# Side-chain replacements in a minibinder against a Candidatus Aminicenantes glycosidase

The target was a glycosidase from Candidatus Aminicenantes, possibly a single domain of the enzyme. The site comprised β-strands bearing aliphatic and aromatic side chains, together with neighbouring loops.

Target sequence: MINKKGVREKLHVVKLRITLKGKLVCLPEKVVLKPGDKIIWRWSGAQDYPFGLVIKSPYTPLTRHFYTTSLKPGVEKKIEANALKCAPAGHYHYLVAAYVDNRILVEDPEIIVRPPDKGGP

Starting binder, 88 residues: SKEELLEQIYTEIQLALKLLKAIIVESLDKEFDKIRKTKDKKAFKKFTKKEIKEIRKEDKKRGGRFSETIEEIVKFIKKLLKKLEKIK

Predicted starting complex, target first:
Amino acid sequence: MINKKGVREKLHVVKLRITLKGKLVCLPEKVVLKPGDKIIWRWSGAQDYPFGLVIKSPYTPLTRHFYTTSLKPGVEKKIEANALKCAPAGHYHYLVAAYVDNRILVEDPEIIVRPPDKGGP
Amino acid sequence: SKEELLEQIYTEIQLALKLLKAIIVESLDKEFDKIRKTKDKKAFKKFTKKEIKEIRKEDKKRGGRFSETIEEIVKFIKKLLKKLEKIK
């Protein structure tokens, strides 16, 4: 599908899951983006816990440094974000924190922004 | 209900505080869990403000590199604290 700009944005999905041992995991742990791509964090299967994430770098490759889900009952717990069109290439550690059964579980995944093709910042 | 709204707000604040603390250090939040169990809004607000102050101090000590991120989260927490005060 071509959007209004004639540019095809890639959509990346990072799936959250609580393992049998009670650990939070993000799959993939390292997501590779290009500037302008879209990324969604959502739960696998039937899990649907509130969560948030924060970019741990001084610069964010996304439109915001910090995101949270709604905690309202009946609202799917997902986060949608866009990589900035001018996002510098590099590795950006972030933290995901989920509220699960009166505990906060964390995971420390990574966003990797690919180098621009040519002449870009 | 009133109790459901209170629990939702407490959860949002604790989650935001965990993200805020993760910028600088990872630590256990057992003290917040204990304060939350007392259901004392005033005590919870006091500890929340104390934690914000400590994180700002630590970031300044390390050169202030995360001030934008910290203030984004603090703004969100302050909105939640106002909501918390209005429940009664």

All structures were modelled, and every gain, loss or lack of change was a computational estimate, not a measurement. Each round altered the best design so far, called the parent, and was judged against it.

## Helix 1 and the target strands

Round 1 introduced L19S in helix 1, where binder Leu19 lay across target Gly52, Leu53, Val54, Phe66 and Ala97. The replacement was predicted to be deleterious. The variant could not be placed reliably on the target, probably because serine was too small and polar to cover this hydrophobic patch.

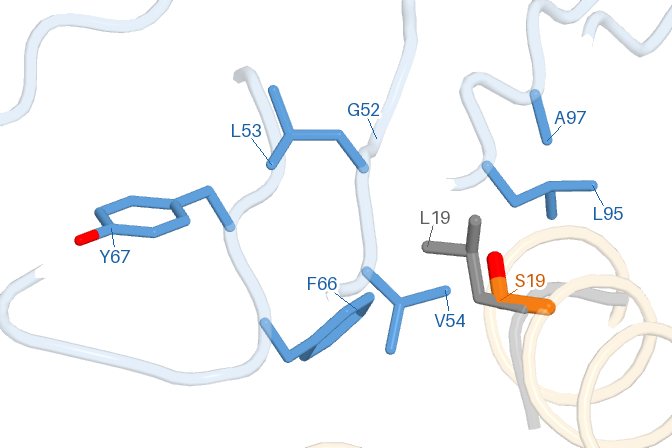
L19S near target Gly52, Val54, Phe66 and Ala97, with the old side chain in gray, the new one in orange and target residues in blue. Each close-up shows one of several predicted models, with close polar atoms joined by dashes; the discussion ignores those that don't recur across predictions.

Round 2 combined L6I and E12N in helix 1. Binder Leu6 had no consistent target contact, while Glu12 rested against target Leu71. The pair was predicted to be neutral and was not kept. Asn12 still met Leu71, suggesting that this contact needed no negative charge.

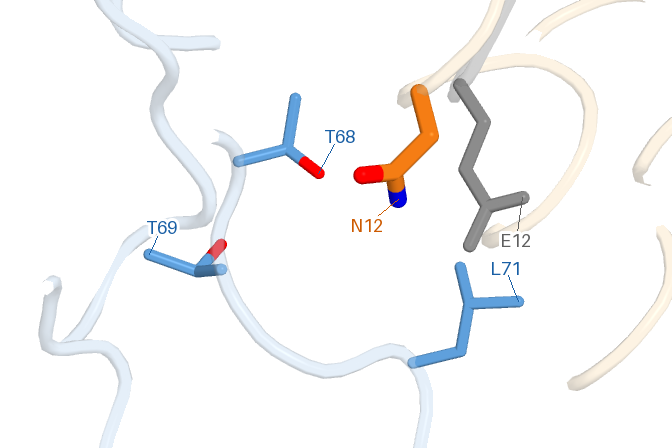
E12N beside target Thr68, Thr69 and Leu71.

In round 3, L15Y replaced a helix 1 leucine that touched target Phe51, Ala97 and Ala98. The result was a poorer predicted binder. No dependable binding mode emerged, and the bulky phenol ring may not have fitted between helix and strands.

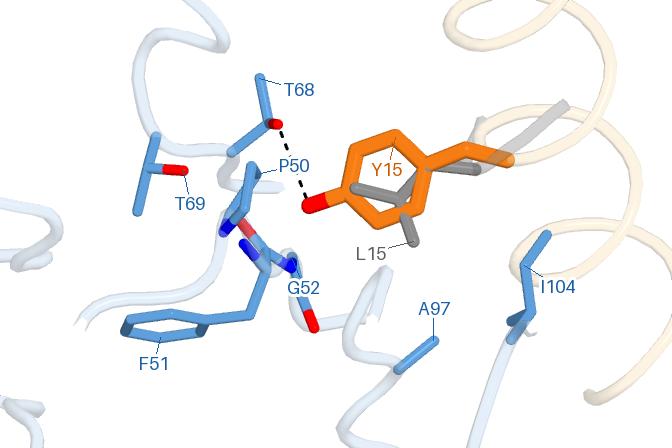
L15Y among target Pro50, Phe51, Ala97 and Ile104.

## Helix 4, its preceding loop and the helix 1 face

Round 4 paired F66L with E72Q. Binder Phe66, in the loop, lay against target Ser57 and Pro58, and Glu72, in helix 4, hydrogen-bonded to the backbone and side chain of target His65. Together the replacements were expected to hurt. The binder's placement became uncertain; losing either the aromatic surface or the carboxylate could have been responsible.

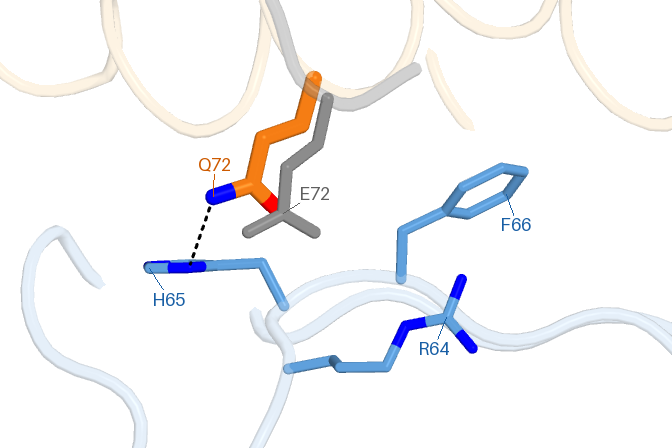
E72Q beside target Arg64, His65 and Phe66.

Round 5 applied L15M and L19I to the binder leucines that flanked target Ala97. The combination was predicted to be deleterious, and no well-defined complex was obtained. Both new residues were hydrophobic, so shape probably mattered at one or both positions.

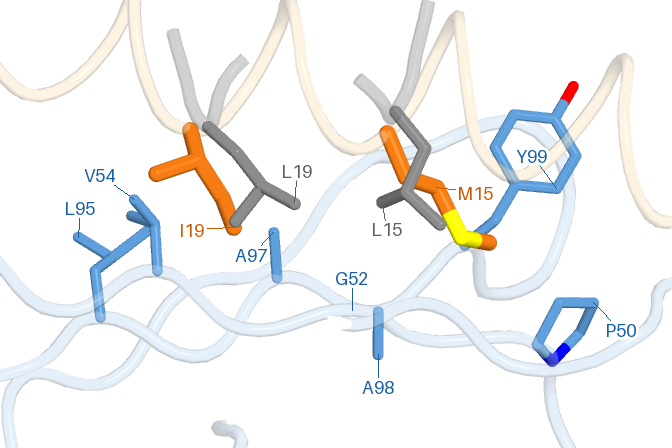
L19I and L15M, laid onto the parent's pose, near target Pro50, Val54, Ala97 and Tyr99.

Round 6 tested L15Q alone, at the binder's contact with target Phe51, Ala97 and Ala98. It was expected to hurt. The variant lacked a reliable orientation, plausibly because an amide is costly to bury against nonpolar groups.

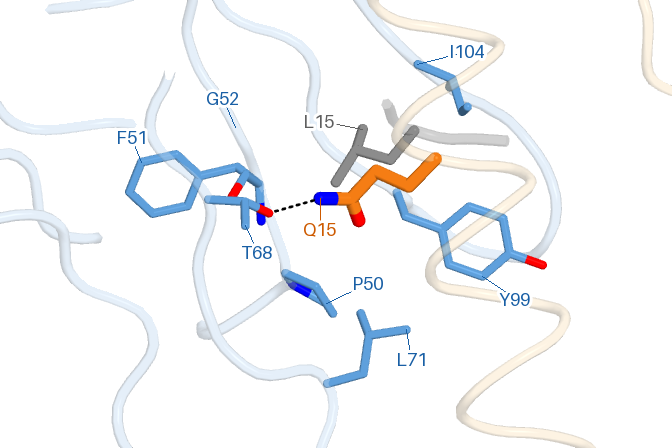
L15Q near target Pro50, Phe51 and Tyr99.

In round 7, E68R reversed the charge of a helix 4 residue that grazed target His65. The predicted effect was neutral, leaving the starting design as the parent. Binder Arg68 also only brushed His65, which suggested that the sign of the charge mattered little there.

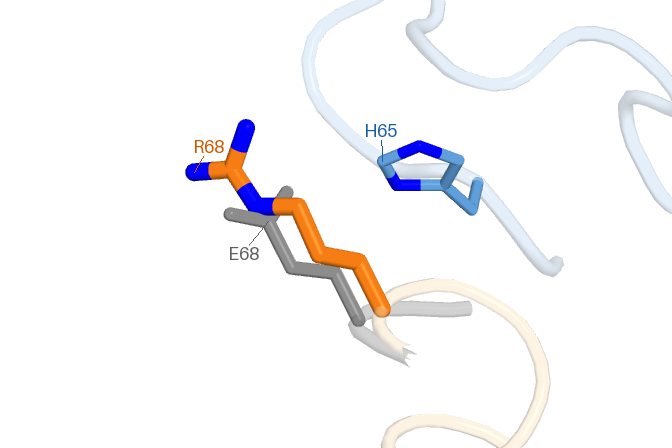
E68R next to target His65.

Round 8 combined Q8A and L15I in helix 1. Binder Gln8 skimmed target Leu71 and Pro73, while Leu15 met target Phe51, Ala97 and Ala98. This was a better predicted binder and became the parent. Ile15 contacted target Pro50, Phe51 and Tyr99, whereas Ala8 stayed peripheral. Binder Glu12 gained a hydrogen bond to target Thr69 and binder Ala16 reached target Phe66, although binder Ala22 left target Leu95. The β-branched isoleucine may have seated the helix better, but its effect was not separated from that of Q8A.

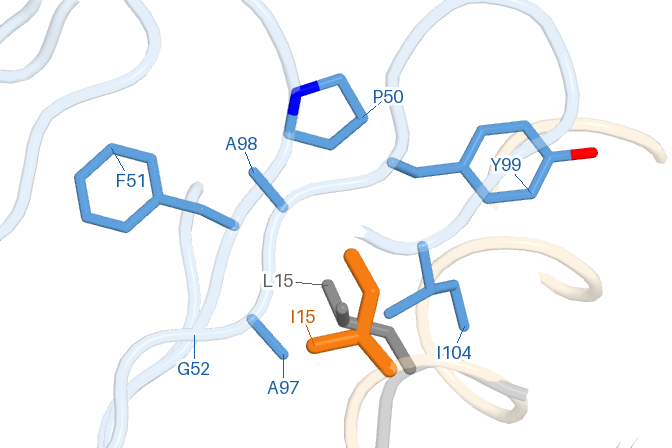
L15I among target Pro50, Phe51, Ala97 and Tyr99.

Round 9 made E68L in helix 4, where the parent's glutamate now leaned on target His65. The replacement was predicted to be beneficial and was carried forward. Binder Leu68 made only glancing contact with His65, so the contacts did not explain the gain. Given the neutral result with arginine, an uncharged, helix-favoring residue may simply have suited this position.

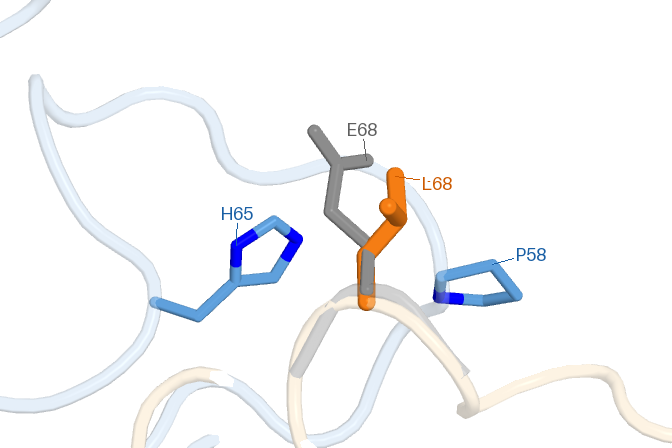
E68L near target Pro58 and His65.

Round 10 joined I15L to F66Y. In the parent, Ile15 touched target Pro50, Phe51, Ala97 and Tyr99, and binder Phe66 touched target Lys56, Ser57 and Pro58. The pair was expected to hurt and was discarded. Leu15 additionally reached target Ala98 and Ile104, and Tyr66 hydrogen-bonded to the Lys56 backbone, but binder Arg65 lost target Pro58. The added contacts apparently failed to offset a poorer fit at one or both sites.

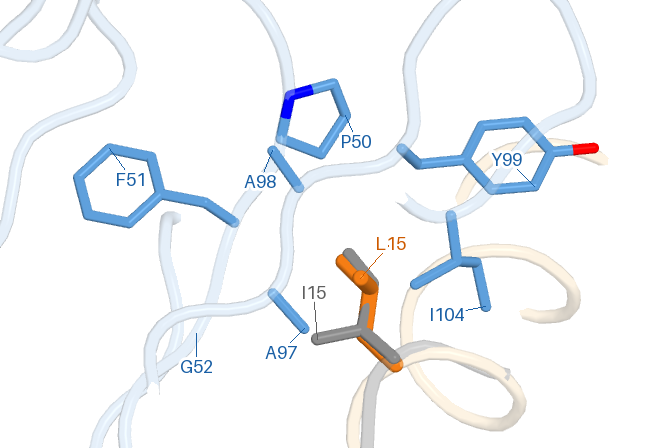
I15L among target Pro50, Phe51, Ala98, Tyr99 and Ile104.

Round 11 introduced I24F and R65I. Binder Ile24, in helix 1, had no persistent target partner, and Arg65, in the loop, lay against target Pro58. The replacements were expected to help, and both entered the parent. Phe24 remained off the interface, Ile65 scarcely reached Pro58, and binder Glu72 gained contact with target Arg64. The benefit may have been indirect, through the binder's own packing, and could not be assigned to either replacement.

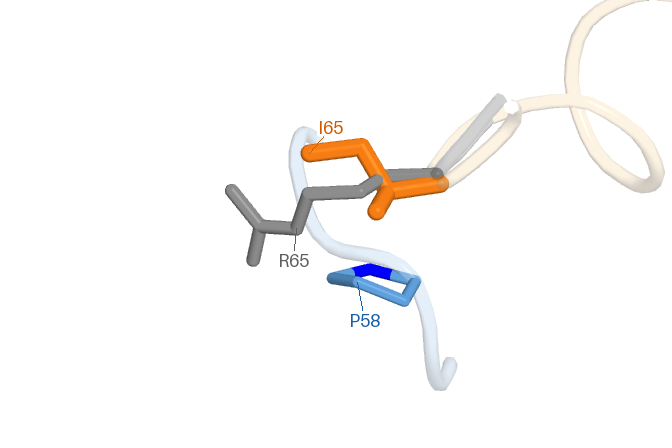
R65I beside target Pro58.

In round 12, I73T altered a helix 4 residue that rested on target Phe66. It was predicted to be strongly beneficial and was retained. Thr73 kept that contact, while binder Phe66, Leu68 and Thr69 gained contacts with target Lys56, Tyr59 and Val54, respectively. The smaller side chain probably let helix 4 and its loop settle closer, while still offering a methyl group to the aromatic ring.

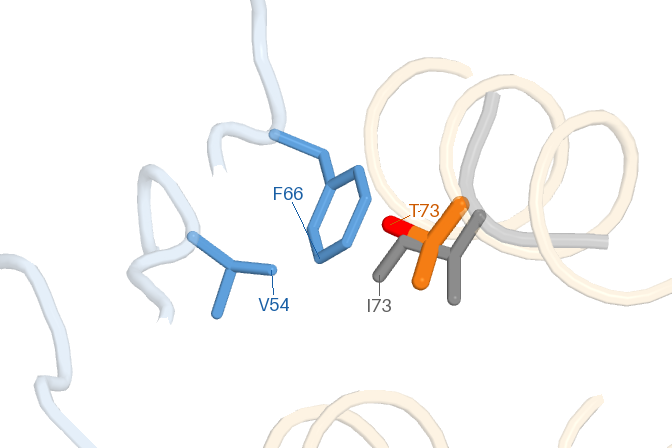
I73T beside target Val54 and Phe66.

## The hydrophobic patch and its borders

Round 13 placed I23W in helix 1, where the isoleucine contacted target Val54. The variant was a far poorer predicted binder. Trp23 met target Lys56 and Leu95 instead, binder Gln14 reached target Tyr99 and Ile104, and binder Asp29 reached target Arg103. These distant changes suggested that the large indole had pushed the binder out of its preferred position.

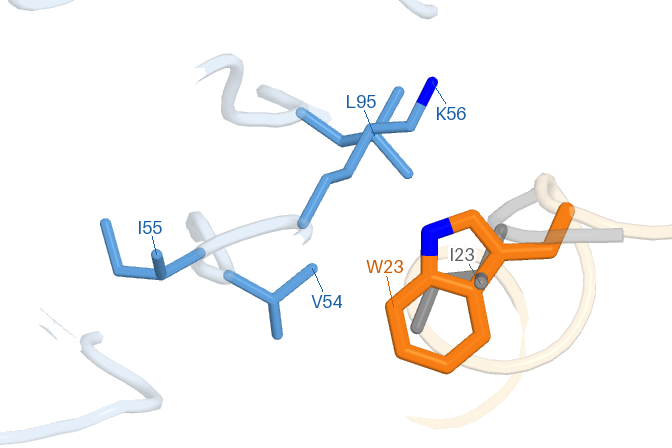
I23W among target Val54, Ile55, Lys56 and Leu95.

Round 14 combined L19W and F66G. Binder Leu19 covered target Gly52 to Val54, Phe66 and Leu95 to Ala97, while binder Phe66 met target Lys56 and Ser57. The pair was predicted to be strongly deleterious, with no trustworthy arrangement of the complex. Tryptophan may have overfilled the patch, glycine may have loosened the loop, or both.

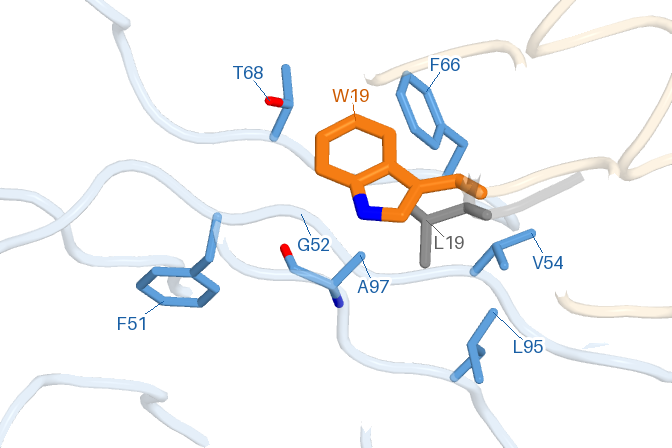
L19W near target Gly52, Val54, Phe66, Leu95 and Ala97.

Round 15 tested R36L with E72W. Binder Arg36, in helix 2, hydrogen-bonded to target Tyr99, and Glu72 lay against target Arg64 and His65, bonding to the latter's backbone. The change was expected to hurt. Leu36 had no stable target contact, and Trp72 kept only packing against His65. New contacts from binder Leu28 and Ile35 seemingly did not compensate for the lost hydrogen bonds, though neither replacement was tested alone.

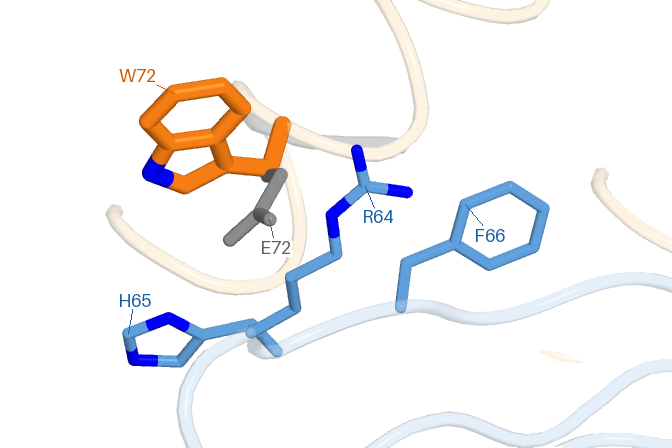
E72W beside target Arg64, His65 and Phe66.

Round 16 restored two starting residues through I15L and T73I. Binder Ile15 had touched target Pro50, Phe51, Ala97 and Tyr99, and Thr73 had touched target Phe66. A much poorer predicted binder resulted. Leu15 exchanged Pro50 and Tyr99 for target Ala98 and Ile104, Ile73 added target Val54, and binder Glu12 lost a hydrogen bond to target Thr68. In view of round 12, removing the threonine probably explained much of the decline.

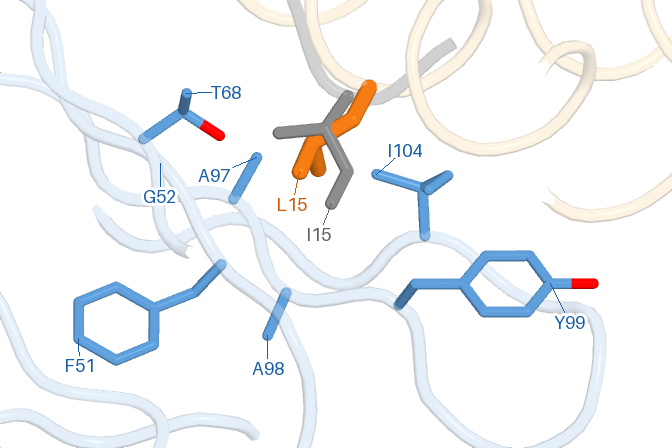
I15L near target Phe51, Thr68, Ala97, Ala98 and Ile104.

Round 17 made Q14K and I15M in helix 1. Binder Gln14 lightly touched target Ile104, and Ile15 sat against target Pro50, Phe51, Ala97 and Tyr99. The pair was predicted to be deleterious. Both new residues contacted Ile104, but Met15 lost Pro50 and Ala97, and the bond from binder Glu12 to target Thr68 again disappeared. The resemblance to round 16 suggested a shift of helix 1 on losing isoleucine, although Lys14 may have contributed.

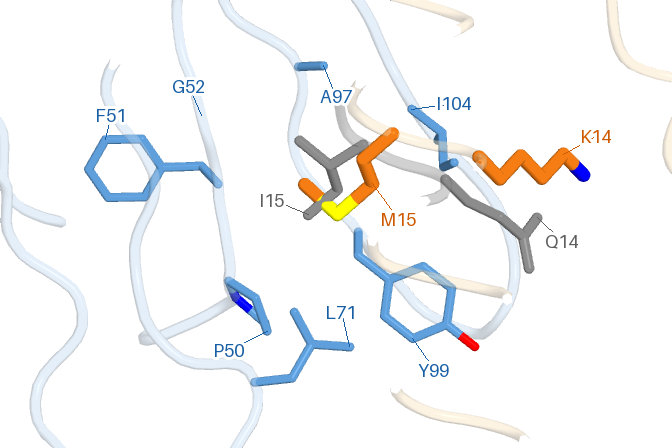
I15M and Q14K near target Pro50, Phe51, Tyr99 and Ile104.

## The complete interface

The best design was that of round 12, which carried Q8A, L15I, I24F, R65I, E68L and I73T. It was a far better predicted binder than the starting design, with a confidently modelled interface.

Final sequence: SKEELLEAIYTEIQIALKLLKAIFVESLDKEFDKIRKTKDKKAFKKFTKKEIKEIRKEDKKRGGIFSLTIEETVKFIKKLLKKLEKIK

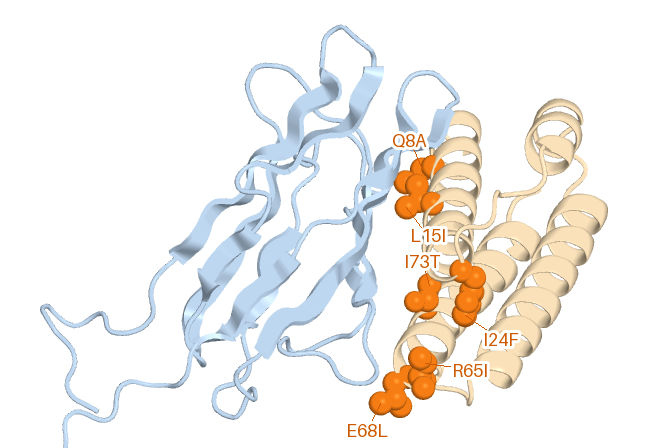
The final complex, with the target in pale blue, the binder in pale orange and side chains that differ from the start as orange spheres.

The predictions favored medium-sized aliphatic side chains along binder helix 1: Leu19 over the target strands around Val54 and Ala97, Ile23 on target Val54, and Ile15 against target Pro50, Phe51 and Tyr99. The preference for isoleucine at position 15 was consistent but rested on paired replacements. On helix 4, they favored a small threonine at position 73 against target Phe66, the clearest single gain, and leucine over the charged residues tried at position 68.

Around these positions, the favored design kept binder Phe66 against target Lys56 and Ser57, with hydrogen bonds from binder Glu12, Arg36 and Glu72 to target Thr68, Tyr99 and His65, respectively, although asparagine had been tolerated at position 12 in the starting design. The predictions argued against serine at binder position 19, glutamine or tyrosine at 15 and tryptophan at 23. Paired replacements also cautioned against methionine at 15, isoleucine or tryptophan at 19, and giving up binder Arg36, Phe66 or Glu72.